A binder at this site must cover the exposed aliphatic side chains of a helical surface while accommodating the acidic and basic residues beside them, which are costly to strip of water without a partner. The target is a NIPSNAP domain-containing protein from Tumebacillus, and the binder is a 124-residue nanobody. All structures and binding changes described here are computational predictions, not experimental observations.

Target sequence: MAVRGFFEYRIEDGKREDYIQLIAKLRAKRTQAGLENYSVSESIDQKNLVVETFLAPSMEEYRDVEAKLLKDPETVELLQTLDTYIVGGLARKRSGFLPN

Starting nanobody: ELQLVESGGGLVQAGGSLTVSCAASGRDFITYNMGWSRQAPGKERELVAGIDVFGKAKYADSVKGRFTISRDNAKNTLYLQMNSLKPEDTAMYYCAAGESFGFSSLSDPDFAYWGQGTQVTVSG

Modelled complex:
């Protein structure tokens, strides 16, 4: 079953420009690994709130993409840096997967 | 499905050291947050150490400075090095794994996979 995934988090004050540069690199990695229709949207009415959205053909294929990303040292470094840009770190990142 | 098998438990004198291991099979090990829980007779099971997919570790206050969790993603193996062991550390030690998506740290892991445990007994 195809899935639509999302990640939701807040960017730390003062990290917005750094985040924009980092997320462009992470987008390239995620798209190359197999995520489709990847986008990043900032909330209109909540300061620094960001939602990433994407499609995967199945939960199994999403997990394969995640495994591929975690085997790439450059991607791991990007994610560890992202941890420093998010309020509460990656622990406060929320995610969900919906039927598409 | 992920399957977990612990090993390395045994009897050790107080003040001694012991390493327990957990071999994982089935699914991609690298994508799981992992942890060690323990249960002594008549007590609730407690998480003593966890390690996320990035290798970031957290510990219960009762074991900080004495226990070290680590993972070897090439060998699909989780480790717990236990130093300065105390009789209070006597328990069945369980390996656990949880999905990393949506919960990328140990603050709210949903451990869905569990091993059968390995007994650690600290005498003295």
């Amino acid at each position: 079953m195809a899935v639509r995934g999302f990640f939701e988090y807040r960017i730390e004050d003062g990290k917005r420009e750094d985040y924009i540069q980092l997320i462009a690199k992470l987008r390239a990695k995620r798209t190359q690994a197999g995520l489709e229709n990847y986008s990043v949207s900032e909330s209109i009415d909540q300061k620094n709130l960001v939602v990433e959205t994407f499609l995967a053909p199945s939960m199994e294929e999403y997990r394969d993409v995640e495994a591929k990303l975690l085997k790439d040292p450059e991607t791991v470094e990007l994610l560890q840096t992202l941890d420093t840009y998010i309020v509460g770190g990656l622990a406060r990142k929320r995610s969900g997967f919906l039927p598409n | 499905e992920l399957q977990l098998v612990e090993s390395g438990g045994g009897l050790v004198q107080a003040g001694g050291s012991l390493t327990v291991s957990c071999a994982a099979s089935g699914r991609d090990f690298i994508t799981y947050n992992m942890g060690w829980s323990r249960q002594a007779p008549g007590k609730e099971r407690e998480l003593v150490a966890g390690i996320d997919v990035f290798g970031k570790a957290k510990y219960a206050d009762s074991v900080k400075g004495r226990f070290t969790i680590s993972r070897d993603n090439a060998k699909n193996t989780l480790y717990l090095q236990m130093n300065s062991l105390k009789p209070e550390d006597t328990a069945m030690y369980y390996c656990a794994a949880g999905e990393s998506f949506g919960f990328s740290s140990l603050s709210d892991p949903d451990f869905a996979y569990w091993g059968q445990g390995t007994q650690v007994t600290v005498s003295g």

Numbering is sequential along each chain and follows no antibody scheme. Each trial applies swaps to the incumbent, the best binder so far, and they carry forward only if predicted binding improves.

Trial 1 combines F54->N and S105->D, and the predicted verdict is a severely impaired binder. In CDR2, F54 rests against target L70, L79 and L90, whereas binder S105 has no stable partner. The variant cannot be placed reliably. A small amide plausibly suits those leucines poorly, although the added charge may also contribute.

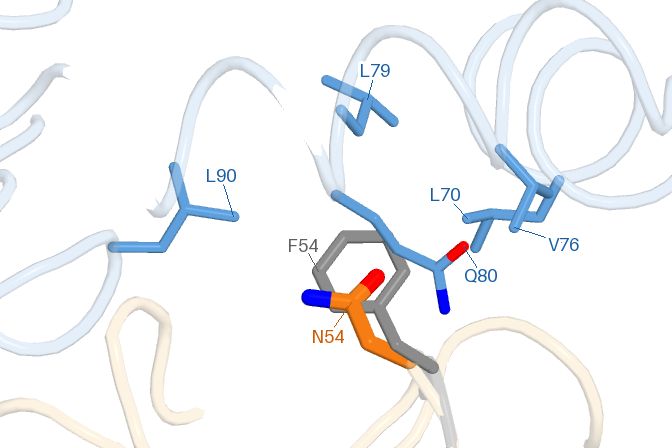
F54->N overlaid on the earlier pose, with the old side chain gray, the new one orange and target L70, V76, L79, Q80 and L90 blue. In every panel, a dashed line is a polar contact in that particular model; the discussion ignores those that don't recur across predictions.

For trial 2, D28->E with F54->L, the interface is predicted to bind far better. E28 keeps the contact with target A67 but escapes the close approach to target D64, suggesting that the longer acid relieves repulsion. L54 retains target L79, gives up L70 and L90, and meets Q80, with which it forms a backbone hydrogen bond. Both swaps carry forward, their shares unresolved.

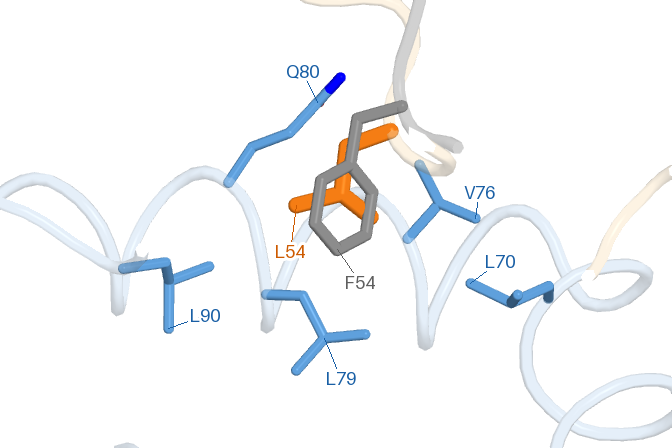
F54->L with target L70, V76, L79, Q80 and L90.

In trial 3, E28->D with V53->I, the modelled association is weaker than in the incumbent. D28 touches target R63 as well as A67, but again lies near the like-charged D64. I53 contacts target L70 just as valine does. Renewed repulsion is a likely cost, though the extra bulk may matter too.

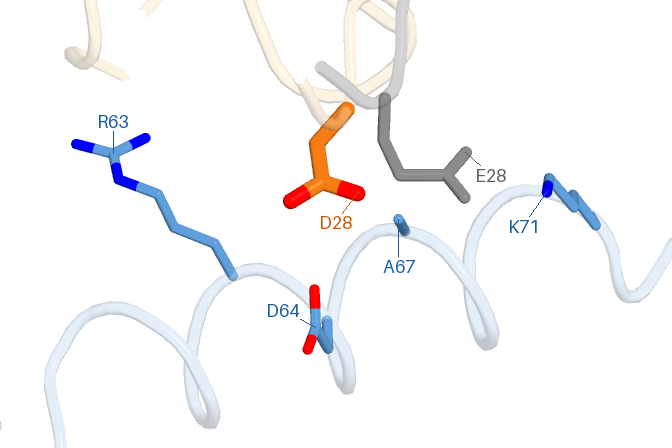
E28->D with target R63, D64, A67 and K71.

With R27->K and E28->D in trial 4, predicted binding stays about level. R27 only grazes target E60, R63 and D64, while K27 forms salt bridges to both acids. D28 keeps target A67 and again approaches D64, so attraction and repulsion may roughly cancel.

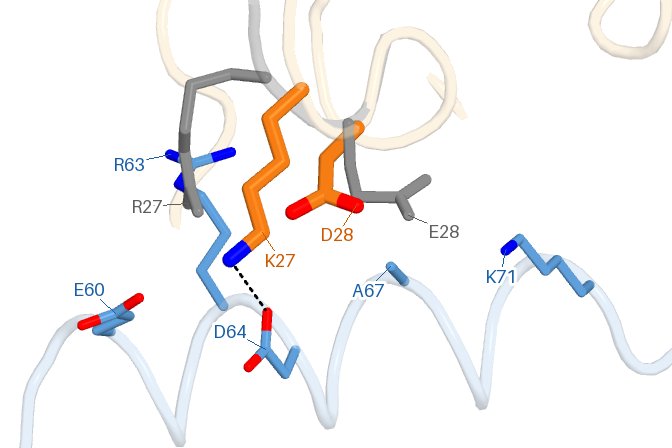
R27->K and E28->D with target E60, R63, D64, A67 and K71.

Trial 5, T31->Q with Y32->E, shows a steep decline in computed affinity. In the incumbent, T31 hydrogen-bonds to target R63 and nestles against R63, E66 and A67, while binder Y32 leans on the same arginine. No dependable pose emerges for the variant, so poor fit of the longer glutamine and loss of the aromatic ring remain conjectures.

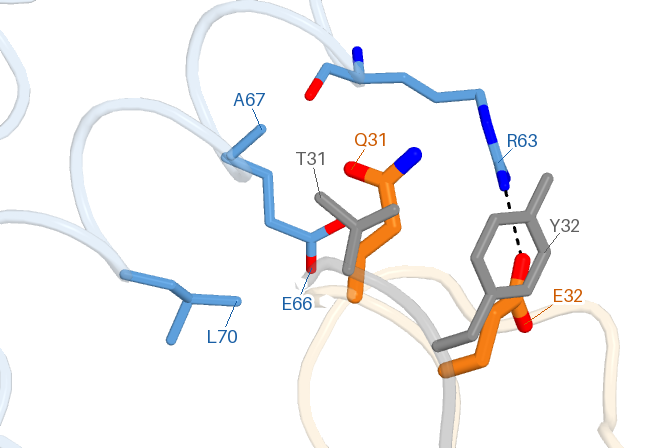
T31->Q and Y32->E with target R63, E66, A67 and L70.

Trial 6 pairs I30->M with V53->L, and the prediction is a greatly impaired binder. I30 spans target A67, L70 and K71, whereas M30 loses A67; position 53 stays on target L70. New links from binder T31 to target R63 and binder D110 to target R94 do not compensate. Both swaps remove beta-branching, which may matter for shape, but the contacts hardly explain so large a loss.

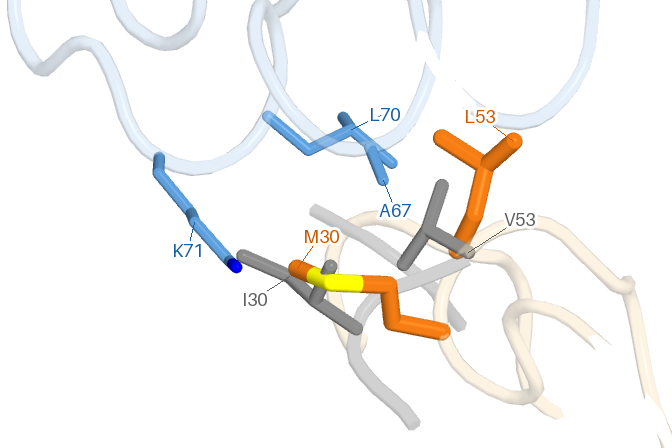
I30->M and V53->L with target A67, L70 and K71.

For trial 7, F101->Y with G102->T in CDR3, the interface is expected to bind better. F101 lies against target M59, Y62 and F97; Y101 keeps M59 and F97 and adds a backbone hydrogen bond to target S95. Position 102 goes from glancing contacts to none that persist. The new bond or a less flexible loop could be responsible, and both swaps carry forward.

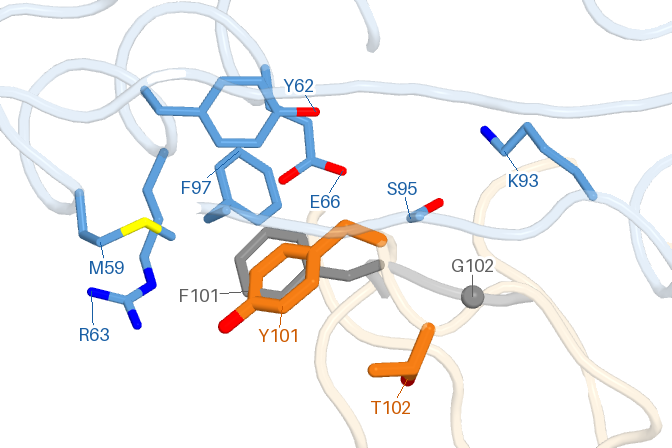
F101->Y and G102->T with target M59, Y62, S95 and F97.

In trial 8, V53->L with E99->D, the predicted association is much weaker than in the incumbent. E99 forms a salt bridge with target R63, which the shorter aspartate apparently cannot reach. L53 still meets target L70, but neighbouring binder L54 loses its backbone hydrogen bond to target Q80, suggesting that CDR2 is also disturbed.

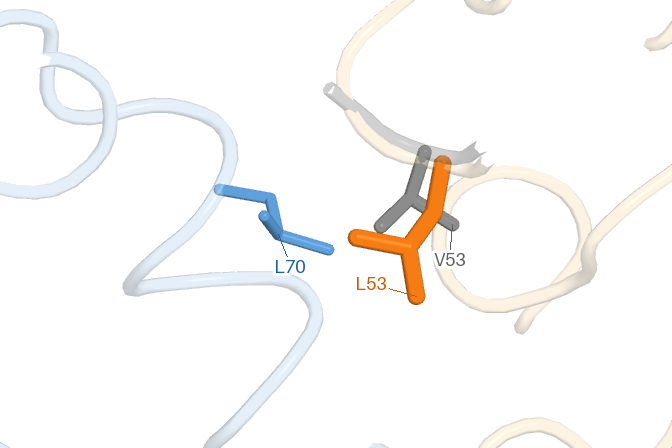
V53->L with target L70.

With R27->K and E99->G in trial 9, predicted binding goes down. Position 27 trades an approach to the like-charged target R63 for a salt bridge to target E60, but G99 cannot keep the bridge to R63. The pose shifts, separating binder E28 and I30 from target K71 and breaking the backbone bond to target Q80. These losses appear to outweigh the new ion pair.

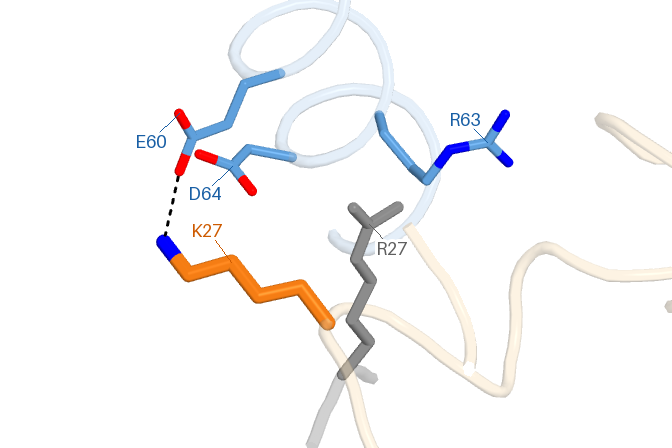
R27->K with target E60, R63 and D64.

Trial 10, S100->R with Y101->W, registers a decline in computed affinity. The hydrogen bond from S100 to target E66 disappears, and arginine finds no lasting partner despite its complementary charge. W101 exchanges target M59, F97 and S95 for F7, Y62 and E66, hydrogen-bonding to Y62. Either larger side chain could be at fault.

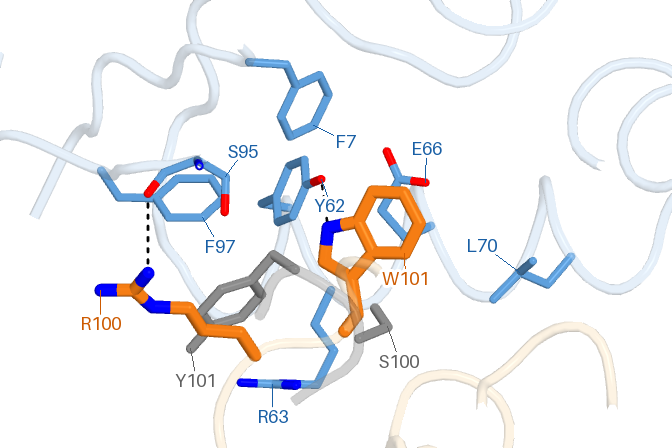
S100->R and Y101->W with target F7, Y62, E66, S95 and F97.

Trial 11 introduces S100->M and S104->T, and the modelled verdict is an impaired binder. M100 lies against target E66 and L70 but lacks serine's hydrogen bond to E66, and binder T31 loses touch with that acid. T104 gives up a faint contact with target A91. Covering a carboxylate while removing its partner is a plausible penalty.

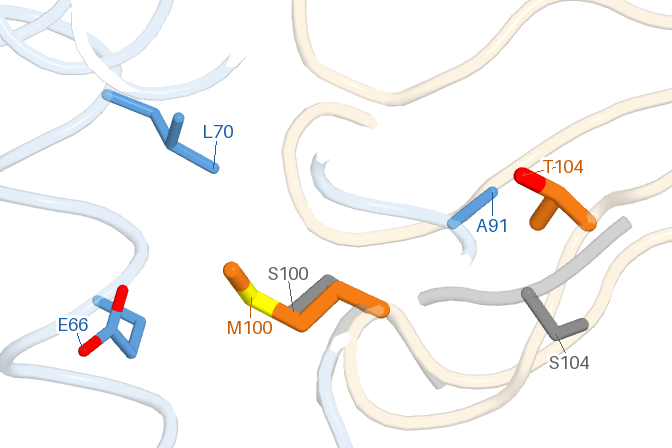
S100->M and S104->T with target E66, L70 and A91.

For trial 12, R27->H with V53->S, the interface is predicted to bind worse. H27 rests on target R63 without arginine's repulsion and hydrogen-bonds to target D64. S53 remains at target L70 but offers less nonpolar surface than valine. That may explain the loss, as may the release of target E66 by binder S100 and of target M59 and S95 by binder Y101.

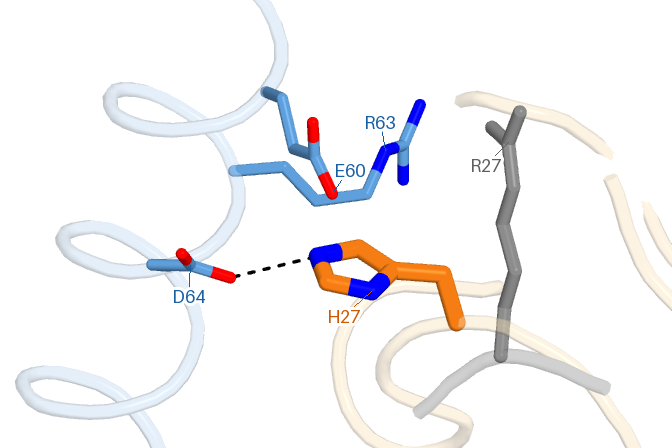
R27->H with target E60, R63 and D64.

In trial 13, E28->D with Y101->G, the computed association is weaker than in the incumbent. D28 forfeits glutamate's salt bridge to target K71 and sits near target D64. Lacking a ring, G101 loses target M59 and F97 and merely brushes S95. A new bridge from binder R27 to target D64 seems insufficient to compensate.

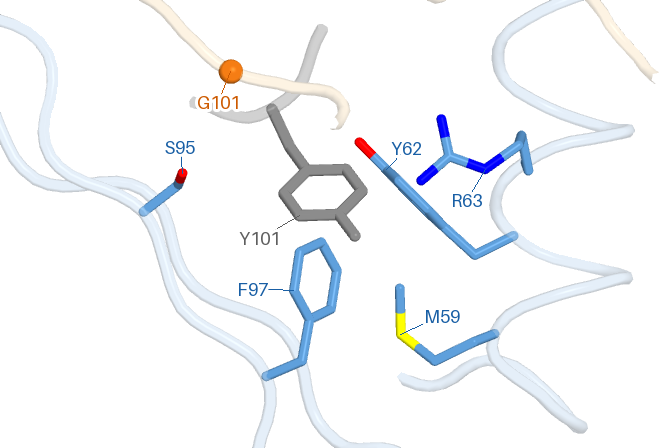
Y101->G with target M59, Y62, R63, S95 and F97.

With F103->V and S104->V in trial 14, predicted binding is essentially unchanged. F103 skims target A91 and K93, and binder S104 skims A91; afterwards only V103 grazes that alanine. Such peripheral positions plausibly contribute little. Binder Y101 also loses its backbone bond to target S95, which suggests that this bond is dispensable.

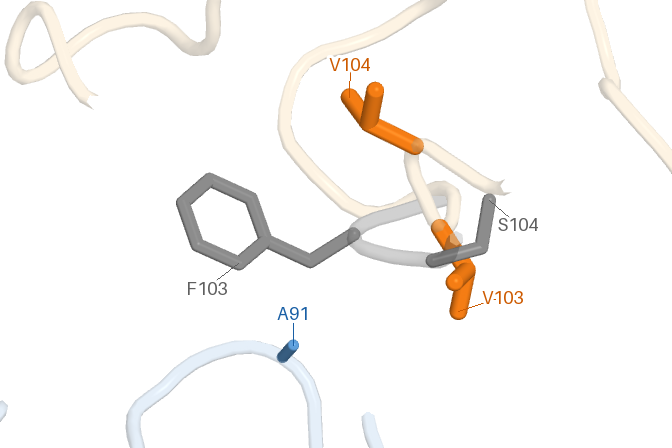
F103->V and S104->V with target A91, the old binder overlaid on the new pose.

Trial 15, F29->I with L54->F, shows an improvement in computed affinity over the incumbent. F54 drops the backbone bond to target Q80 but extends leucine's coverage of target L79 and Q80 to V76 and L90. As the pose shifts, binder T31 reaches target L70 and binder Y32 hydrogen-bonds to target R63, while binder K56, S100 and Y101 lose links to target D83, E66 and M59, respectively. Broader nonpolar burial may explain the gain, though position 29, in steady contact neither before nor after, could act through loop shape. Both swaps carry forward.

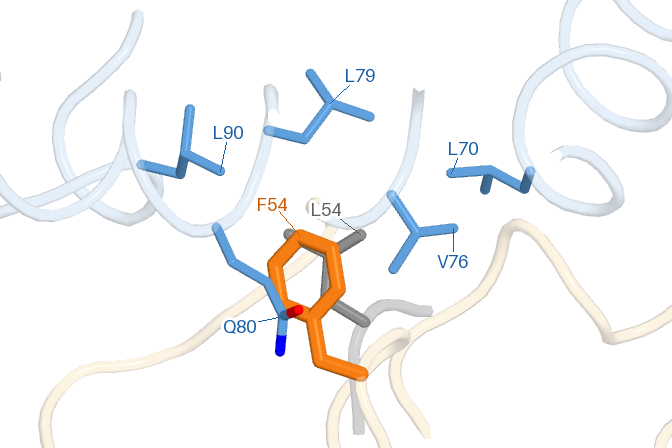
L54->F with target L70, V76, L79, Q80 and L90.

Trial 16 applies F54->V and Y113->E, and the prediction is an impaired binder. V54 keeps target V76, L79 and Q80 and regains the backbone bond, but misses L90. E113 loses tyrosine's marginal contact with target R63. The pose shifts, reversing the surrounding exchanges just described, and the recovered polar links apparently do not make up for the missing rings.

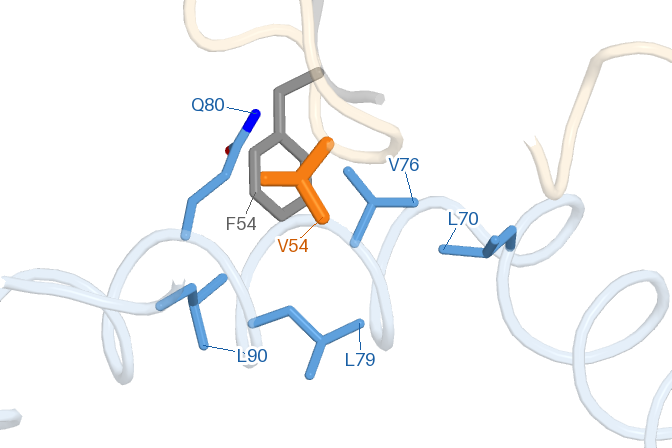
F54->V with target L70, V76, L79, Q80 and L90.

For trial 17, V53->L with S104->Y, the interface is predicted to bind far worse. L53 remains on target L70, and Y104 settles against target L90 and A91, where serine only brushes A91. Binder Y101 leaves target E66 for M59 and R63, binder Y32 loses its bond to R63, and binder S100 regains E66. These mixed changes do not clearly explain the drop, but L53 is shared with other large losses.

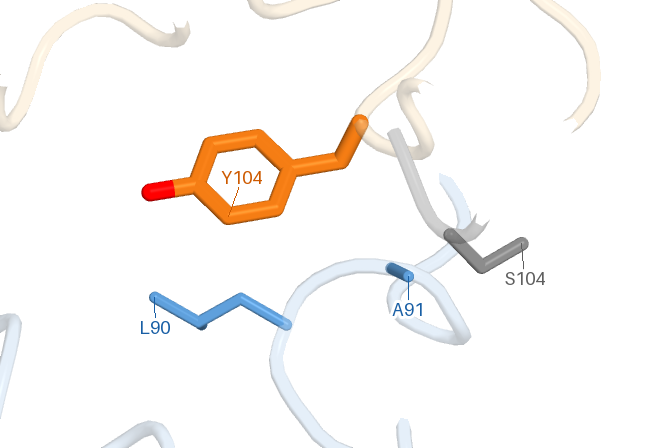
S104->Y with target L90 and A91, the old binder overlaid on the new pose.

The best design overall is that of trial 15, predicted to bind far better than the start and modelled with a confident interface. It carries D28->E, F29->I, F101->Y and G102->T, with position 54 back at phenylalanine.

Final nanobody: ELQLVESGGGLVQAGGSLTVSCAASGREIITYNMGWSRQAPGKERELVAGIDVFGKAKYADSVKGRFTISRDNAKNTLYLQMNSLKPEDTAMYYCAAGESYTFSSLSDPDFAYWGQGTQVTVSG

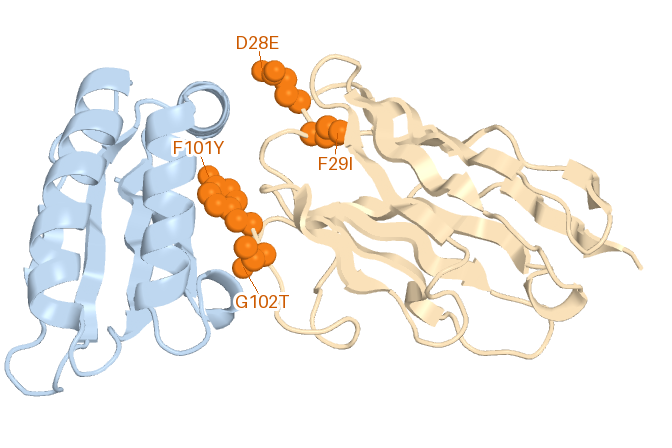
The final complex, with the target pale blue, the binder pale orange and side chains that differ from the start as orange spheres.

The predictions favor a closely fitted nonpolar centre bordered by polar groups of suitable reach, although paired swaps leave each positional preference an inference. Binder I30, T31 and V53 gather around target L70, where beta-branched residues of these sizes fare best. At binder position 54, phenylalanine covers target V76, L79, Q80 and L90. At the border, the favored residues are glutamates at binder 28 and 99, bridging to target K71 and R63, and tyrosines at binder 32 and 101, hydrogen-bonding to target R63 and E66. Binder T102 bonds to the backbone of target A91, serine is preferred at binder 100, and 103 and 104 tolerate valine.

The predictions disfavor shortening either glutamate, enlarging position 100, and placing small side chains at 54 or 101. Above all they argue for keeping valine at 53: every variant that replaces it loses predicted affinity, and every one with leucine there loses heavily, even though the contact with target L70 survives.